Q: The target is Flagellar assembly protein H from Agathobacter, possibly just one domain of it, with this sequence: MQLNYEFDRQLELERADAIEEGLEQGIKQGLEQGLEQGIEQGIEQGLEQGIELINQLNQILLSEGKYDELQKASKDKEYQKKLLAEYGLLNEKQGE

The starting design is an 85-residue minibinder: SIISEALERYKNADKEEAKEAIDWIAENLVGEMNDKDLVELLRFMVSKGFGREEIIDAIKKILENEELPEFMRIILESVLKALQN

A model of the two together, with the target as the first chain:
């Protein structure tokens, strides 16, 4: 009787530990997946938005016959940013 | 890239050392950041056990740097919105 109780108690403790470890792993995996999904979604949406701005600039430069500027902007990102700003395609984040 | 090299040097850092490296990058190297560097930096934070709020705080610090390239700013603001929802 006493030996069976101690054996059953030890099995219960080992099962509780295994259950707790499984819950911690599941919670950790769920938090990591949610965080990674948010980062991936944000990167994808930001890339899409950035590409759209560049396409809009390129369409403007092509429509105005500014082929040299188009070529330079493809090689010089500071020049591209300058053109984006000049055509009003950039939003100022802060009014400083 | 300089950012990629810095992250490689800190690959075995604990979380506190990683936070110091990230803060230094945010203050000093952001002007050189490209899209690959951004992905590496965000994944580095996740790999070091940074939680949602810690990553949000780091992104906000990077966004405060006026040297951040505009393309990277657009991406980071999108990531920030995704993490805050």
């Amino acid at each position: 009787m006493q030996l069976n109780y101690e054996f059953d108690r030890q099995l219960e403790l080992e099962r509780a530990d295994a259950i707790e470890e499984g819950l911690e792993q599941g919670i950790k995996q769920g938090l990591e997946q949610g965080l990674e999904q948010g980062i991936e979604q944000g990167i994808e949406q930001g890339l899409e938005q950035g590409i759209e701005l560049i396409n809009q600039l390129n369409q403007i430069l092509l429509s105005e016959g500014k082929y040299d500027e188009l070529q330079k902007a493809s090689k010089d990102k500071e020049y591209q940013k300058k053109l984006l700003a000049e055509y009003g395609l950039l939003n100022e984040k802060q009014g400083e | 890239s300089i950012i990629s090299e810095a992250l490689e040097r800190y690959k075995n850092a604990d979380k506190e050392e990683a936070k110091e490296a990230i803060d230094w990058i945010a203050e000093n190297l952001v002007g050189e950041m490209n899209d690959k560097d951004l992905v590496e930096l965000l994944r580095f934070m996740v790999s070091k056990g940074f939680g949602r709020e810690e990553i949000i705080d780091a992104i906000k610090k990077i966004l405060e740097n006026e040297e951040l390239p505009e393309f990277m700013r657009i991406i980071l603001e999108s990531v920030l919105k995704a993490l805050q929802n």

Which part of the target is in play?

A: A mostly helical surface. It runs along the target's glycine-rich stretch from L35 to I54 and takes in residues nearer the C-terminus, including K81, L84, L90 and Q94. The starting design has no reliably predicted position on the target. All structures and effects described here are model-based predictions, untested by experiment. Each mutant is built on, and compared with, the best design so far, called the reference.

Q: What does V79I do in the binder's fifth helix?

A: Predicted affinity decreases. Isoleucine adds one carbon to a branched hydrophobic side chain, but neither version settles into a trustworthy pose, so contacts cannot explain the loss. V79 stays.

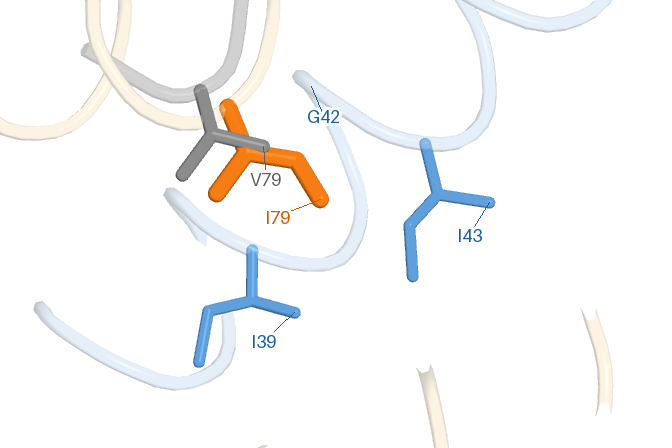
V79I beside target I39, G42 and I43, with the old side chain in gray, the new one in orange and target residues in blue. The close-ups each come from a single predicted structure, whose polar contacts are dashed; a bond that most other predictions lack is treated as absent in the text.

Q: And A82Q, in the same helix?

A: Computed binding goes up, and the binder now has a defined pose. Q82 lies against target Q41 and G42 and forms a hydrogen bond with target Q45. Glutamine has a reach and a polar tip that alanine lacks, which may help fix the helix in place. This mutant becomes the reference.

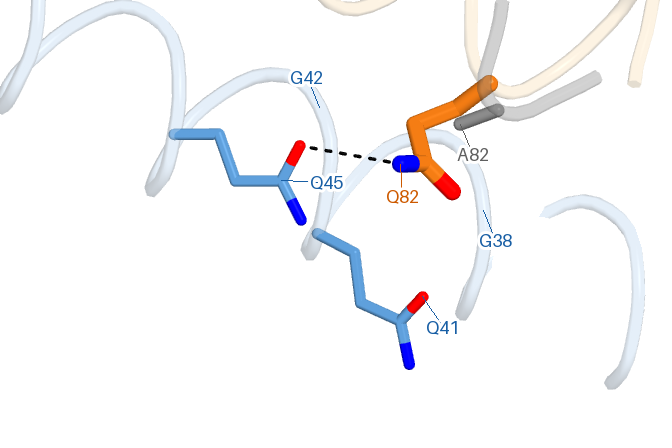
A82Q with target G38, Q41, G42 and Q45.

Q: What about E70L, at the other end of that helix?

A: Predicted affinity increases. E70 rests against target K81 and L90 and makes a salt bridge with the lysine. Leucine keeps both neighbors and gives up the charge pairing, suggesting that nonpolar contact is worth more here. Elsewhere, binder L42 meets target I43, while binder V46 leaves target E32. L70 is carried forward.

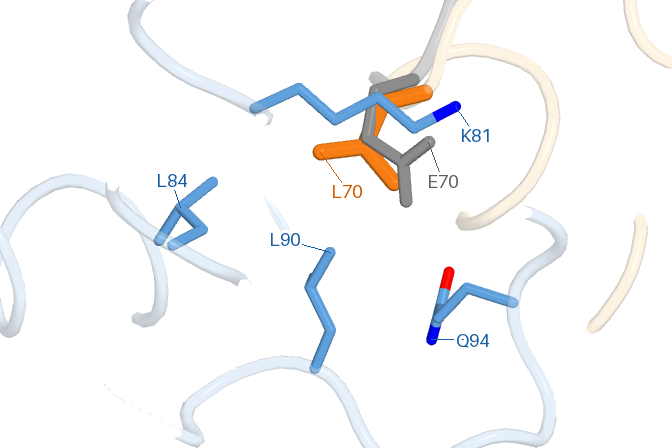
E70L with target K81, L84, L90 and Q94.

Q: How does P69S fare, in the loop just before it?

A: Computed binding is about the same. Neither proline nor serine keeps up any contact with the target. Binder F71 picks up target I51 and binder L38 loses target I43, with no clear net effect. The reference keeps P69.

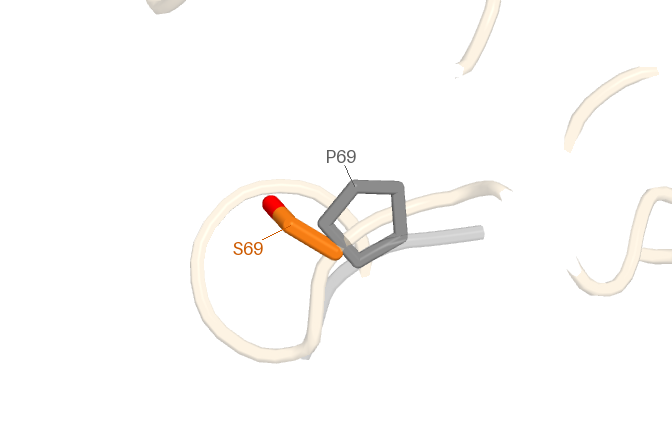
P69S, with no target residue near enough to be drawn.

Q: What happens with S78A, in the middle of the fifth helix?

A: Predicted affinity hardly moves. S78 sits against target G42 and hydrogen-bonds to the backbone at G42 and G46. Alanine cannot make those side-chain bonds, but it fits against target G42 and Q45, while binder L83 loses target L35. The hydroxyl therefore seems dispensable, though with nothing gained, S78 remains.

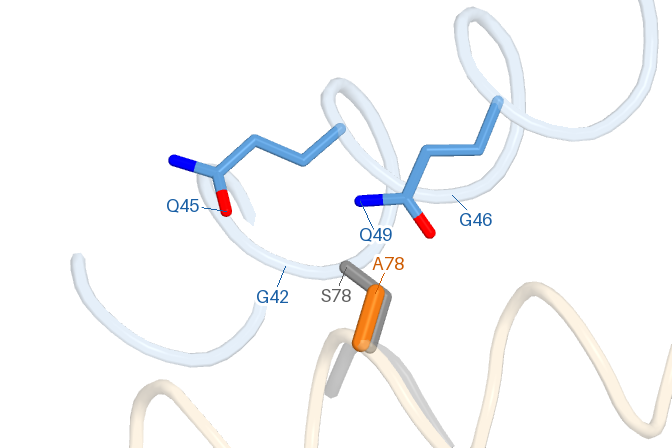
S78A with target G42, Q45, G46 and Q49.

Q: And the binder's K81R, a turn farther along?

A: It leaves computed binding essentially unchanged. The lysine has no lasting partner on the target, whereas arginine forms a hydrogen bond with target Q49, and binder E77 gains one with target Q94. Such bonds may do little more than replace bonds to water. The replacement is not kept.

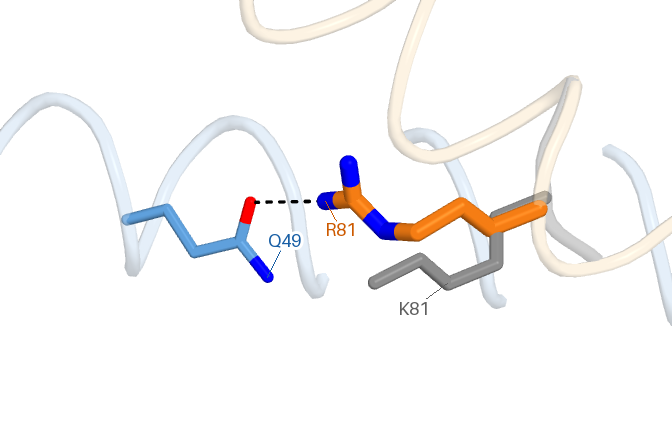
K81R with target Q49.

Q: What does G51R do in one of the binder's loops?

A: Predicted affinity stays level. The glycine only grazes target L35, and the much longer, charged arginine finds no stable partner. The position appears peripheral, and G51 is retained.

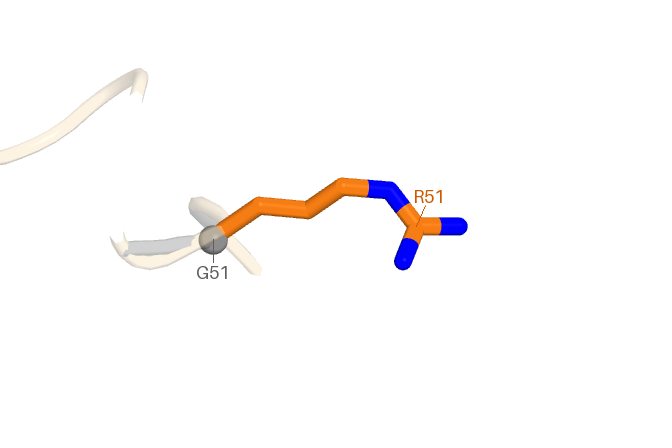
G51R, with the old binder superimposed on the new pose and no target residue close enough to show.

Q: Back in the fifth helix, what about the charge reversal E77K?

A: There is no clear change in computed binding. E77 brushes target Q94, and lysine makes only glancing contact with target E92, K93, Q94 and E96. That segment carries both charges, which could be why neither sign is preferred. The reference stands.

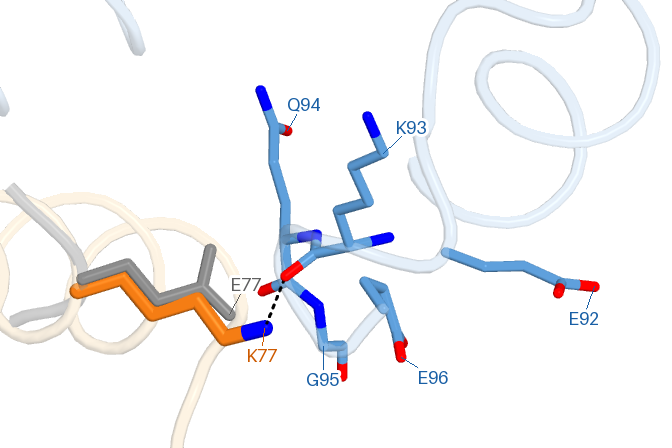
E77K with target E92, K93, Q94, G95 and E96.

Q: And E77A?

A: Predicted affinity again holds steady. Alanine skims target Q94 much as glutamate does. With acidic, basic and small neutral side chains performing alike, position 77 seems to contribute little in this reference. E77 stays.

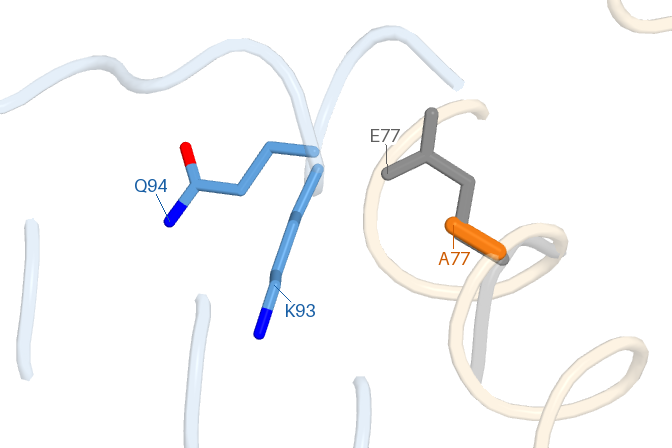
E77A with target K93 and Q94.

Q: What comes of F71M, near the start of that helix?

A: Computed binding goes up. Phenylalanine lies against target L47 and G50, while methionine keeps only G50, so the contacts do not account for the gain. Perhaps a slim, flexible side chain fits this spot more easily than a rigid ring. M71 joins the reference.

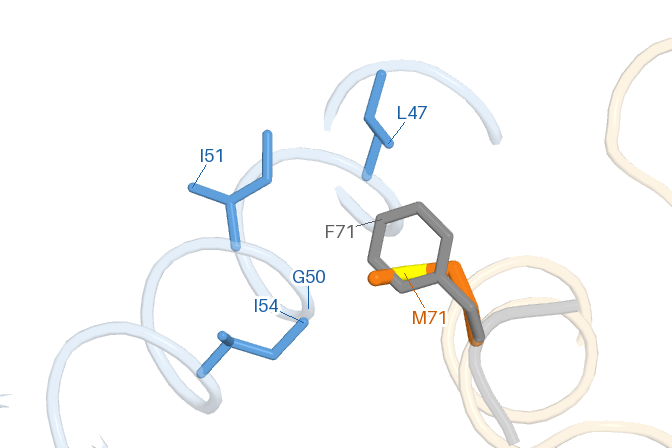
F71M with target L47, G50, I51 and I54.

Q: Next door, what does L70W do?

A: Predicted affinity increases. Leucine touches target K81 and L90, and tryptophan extends that contact to G50, I54 and L84. Its broad ring spans the glycine-rich helix and the target's C-terminal region, probably burying more nonpolar surface. Binder R73 also settles against target Q94, while binder I74 loses target G50. This mutant is the new reference.

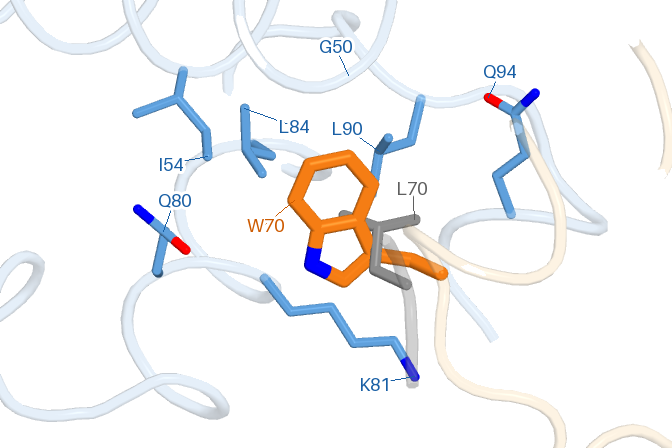
L70W with target G50, I54, Q80, K81, L84, L90 and Q94.

Q: How about I74H, one helical turn on?

A: Computed binding goes down sharply. Isoleucine nestles against target G46, Q49 and Q94, whereas histidine makes only faint contact with G46 and L53. Binder R73 also loses target Q94, and a new hydrogen bond from binder W70 to target Q80 does not compensate. A flat, polar ring seems a poor substitute for the branched aliphatic side chain. I74 is kept.

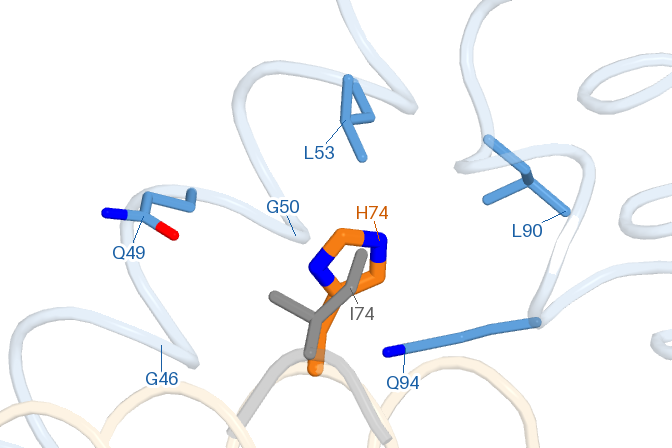
I74H with target G46, Q49, G50, L53, L90 and Q94.

Q: What does V39S do in the binder's third helix?

A: It brings a large decrease in predicted affinity. Valine presses against target I43, but serine loses that contact and merely grazes target I39. Binder L42 also comes away from I43, although binder V46 gains target E32. A small polar residue probably leaves this hydrophobic patch poorly covered. The reference keeps V39.

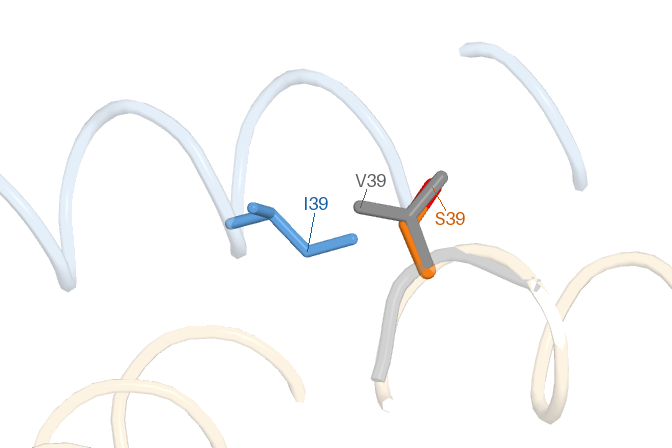
V39S with target I39, the old binder superimposed on the new pose.

Q: And F50Y, in a binder loop?

A: Computed binding is much as before. Both rings sit at the fringe of target L35, so the added hydroxyl changes little locally. Elsewhere, binder R43 gains a salt bridge with target E40 and binder L38 loses target I43. The replacement is not adopted.

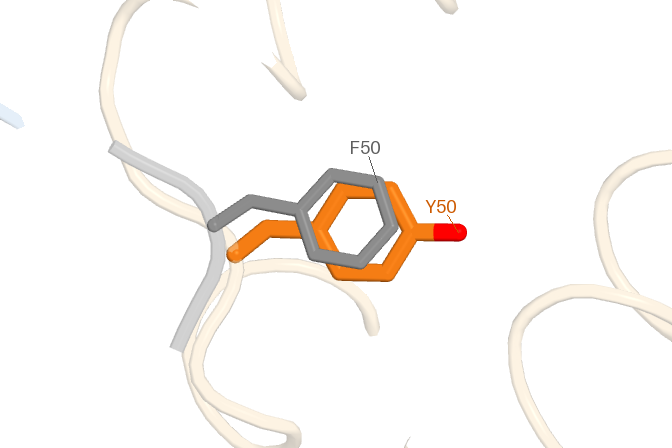
F50Y, with no target residue within drawing range.

Q: What happens with W70E, which restores the starting residue there?

A: Predicted affinity decreases steeply. Glutamate still touches target K81 and L90, but tryptophan's contacts with G50, I54 and L84 disappear, and this time no salt bridge forms. Binder I74 loses its contact with target Q94, and binder E77 its hydrogen bond to it. Together, the results for glutamate, leucine and tryptophan suggest that this position rewards hydrophobic bulk. W70 stays.

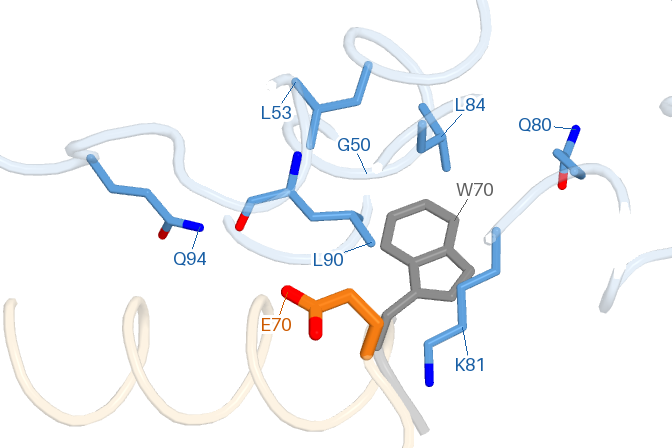
W70E with target G50, L53, Q80, K81, L84, L90 and Q94.

Q: What about S78R?

A: Computed binding goes down. Arginine lies along target G42, Q45 and G46 and forms a hydrogen bond with Q49, but serine's bonds to the backbone are gone, and binder R73 and E77 both lose target Q94. Since alanine does without those backbone bonds at no clear cost, bulk is the likelier problem. S78 is retained.

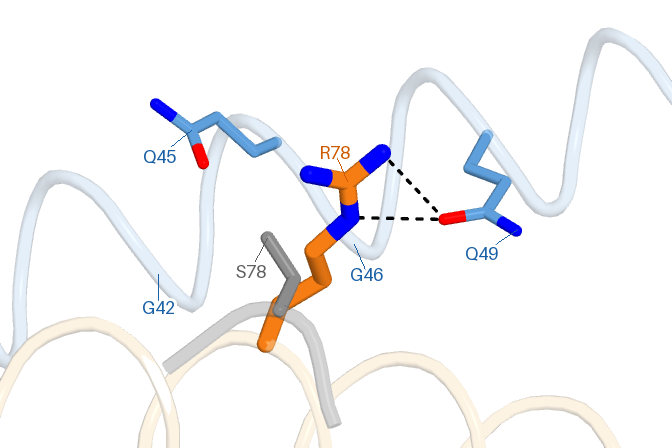
S78R with target G42, Q45, G46 and Q49.

Q: And L38A, in the binder's third helix?

A: Predicted affinity is roughly unchanged. Leucine touches target I43, while alanine has no persistent contact. Binder L42 also loses target I43 and binder L83 loses target L35, as binder V46 gains target E32. The contacts do not show why these losses cost so little, but L38 appears to matter much less than its neighbor V39. The reference is left as it is.

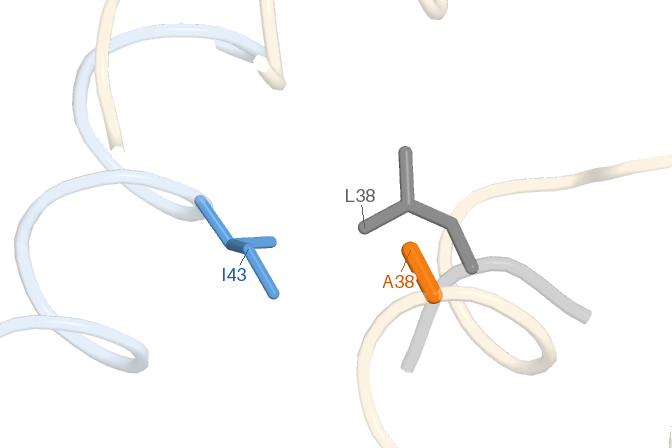
L38A with target I43.

Q: What does S78H do?

A: Predicted affinity decreases. Like arginine, histidine replaces serine's backbone bonds with contacts to target G42, Q45 and G46 and a hydrogen bond to Q49. Binder L38 and L42 lose target I43 and binder R73 loses target Q94, while binder V46 gains target E32. The target's glycines let another helix come very close, and a large side chain plausibly props the two apart. S78 stays.

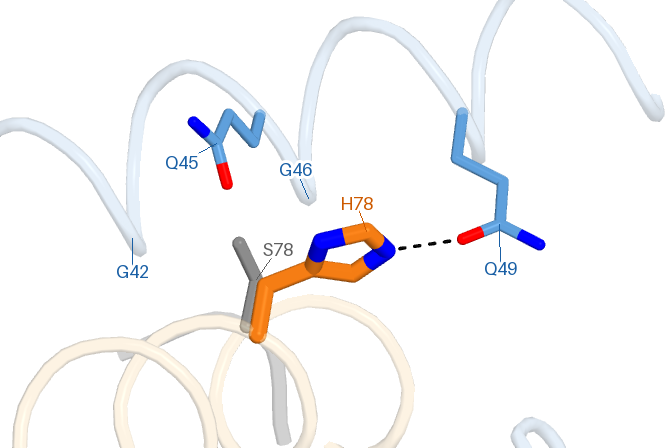
S78H with target G42, Q45, G46 and Q49.

Q: Which design comes out best overall?

A: The one carrying E70W/F71M/A82Q. Its predicted affinity is far higher than that of the starting design, and its interface is modelled with confidence. Its sequence is: SIISEALERYKNADKEEAKEAIDWIAENLVGEMNDKDLVELLRFMVSKGFGREEIIDAIKKILENEELPWMMRIILESVLKQLQN

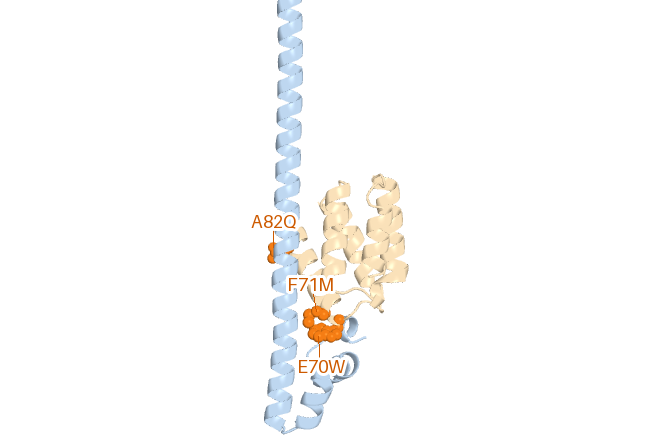
The whole final complex, with the target in pale blue, the binder in pale orange and the side chains that differ from the start as orange spheres.

Q: So what does this target want from a binder?

A: The predictions favor a helix laid closely along target G38, G42, G46 and G50. At one end, they favor a large hydrophobic residue at binder position 70, with tryptophan the best of those tried, reaching target I54, K81, L84 and L90. Beside it, methionine is preferred to phenylalanine at 71. The middle calls for an aliphatic residue such as isoleucine at 74 and a small one, serine or alanine, at 78. At the far end, glutamine at 82 supplies a hydrogen bond to target Q45.

The predictions also favor hydrophobic cover for target L35, I39, I43 and L47. Binder V39, against target I43, is the clearest case. Binder L42, V46, I55, I75, V79 and L83 share that surface, although only V79 among them is varied, with isoleucine faring worse before any pose is established.

The things to avoid are glutamate at 70, histidine at 74, serine at 39 and bulky side chains at 78. Binder positions 38, 50, 51, 69, 77 and 81 tolerate the replacements tried, and extra hydrogen bonds or salt bridges at the margins bring no clear predicted gain. Close, mostly nonpolar fit is what the predictions favor most.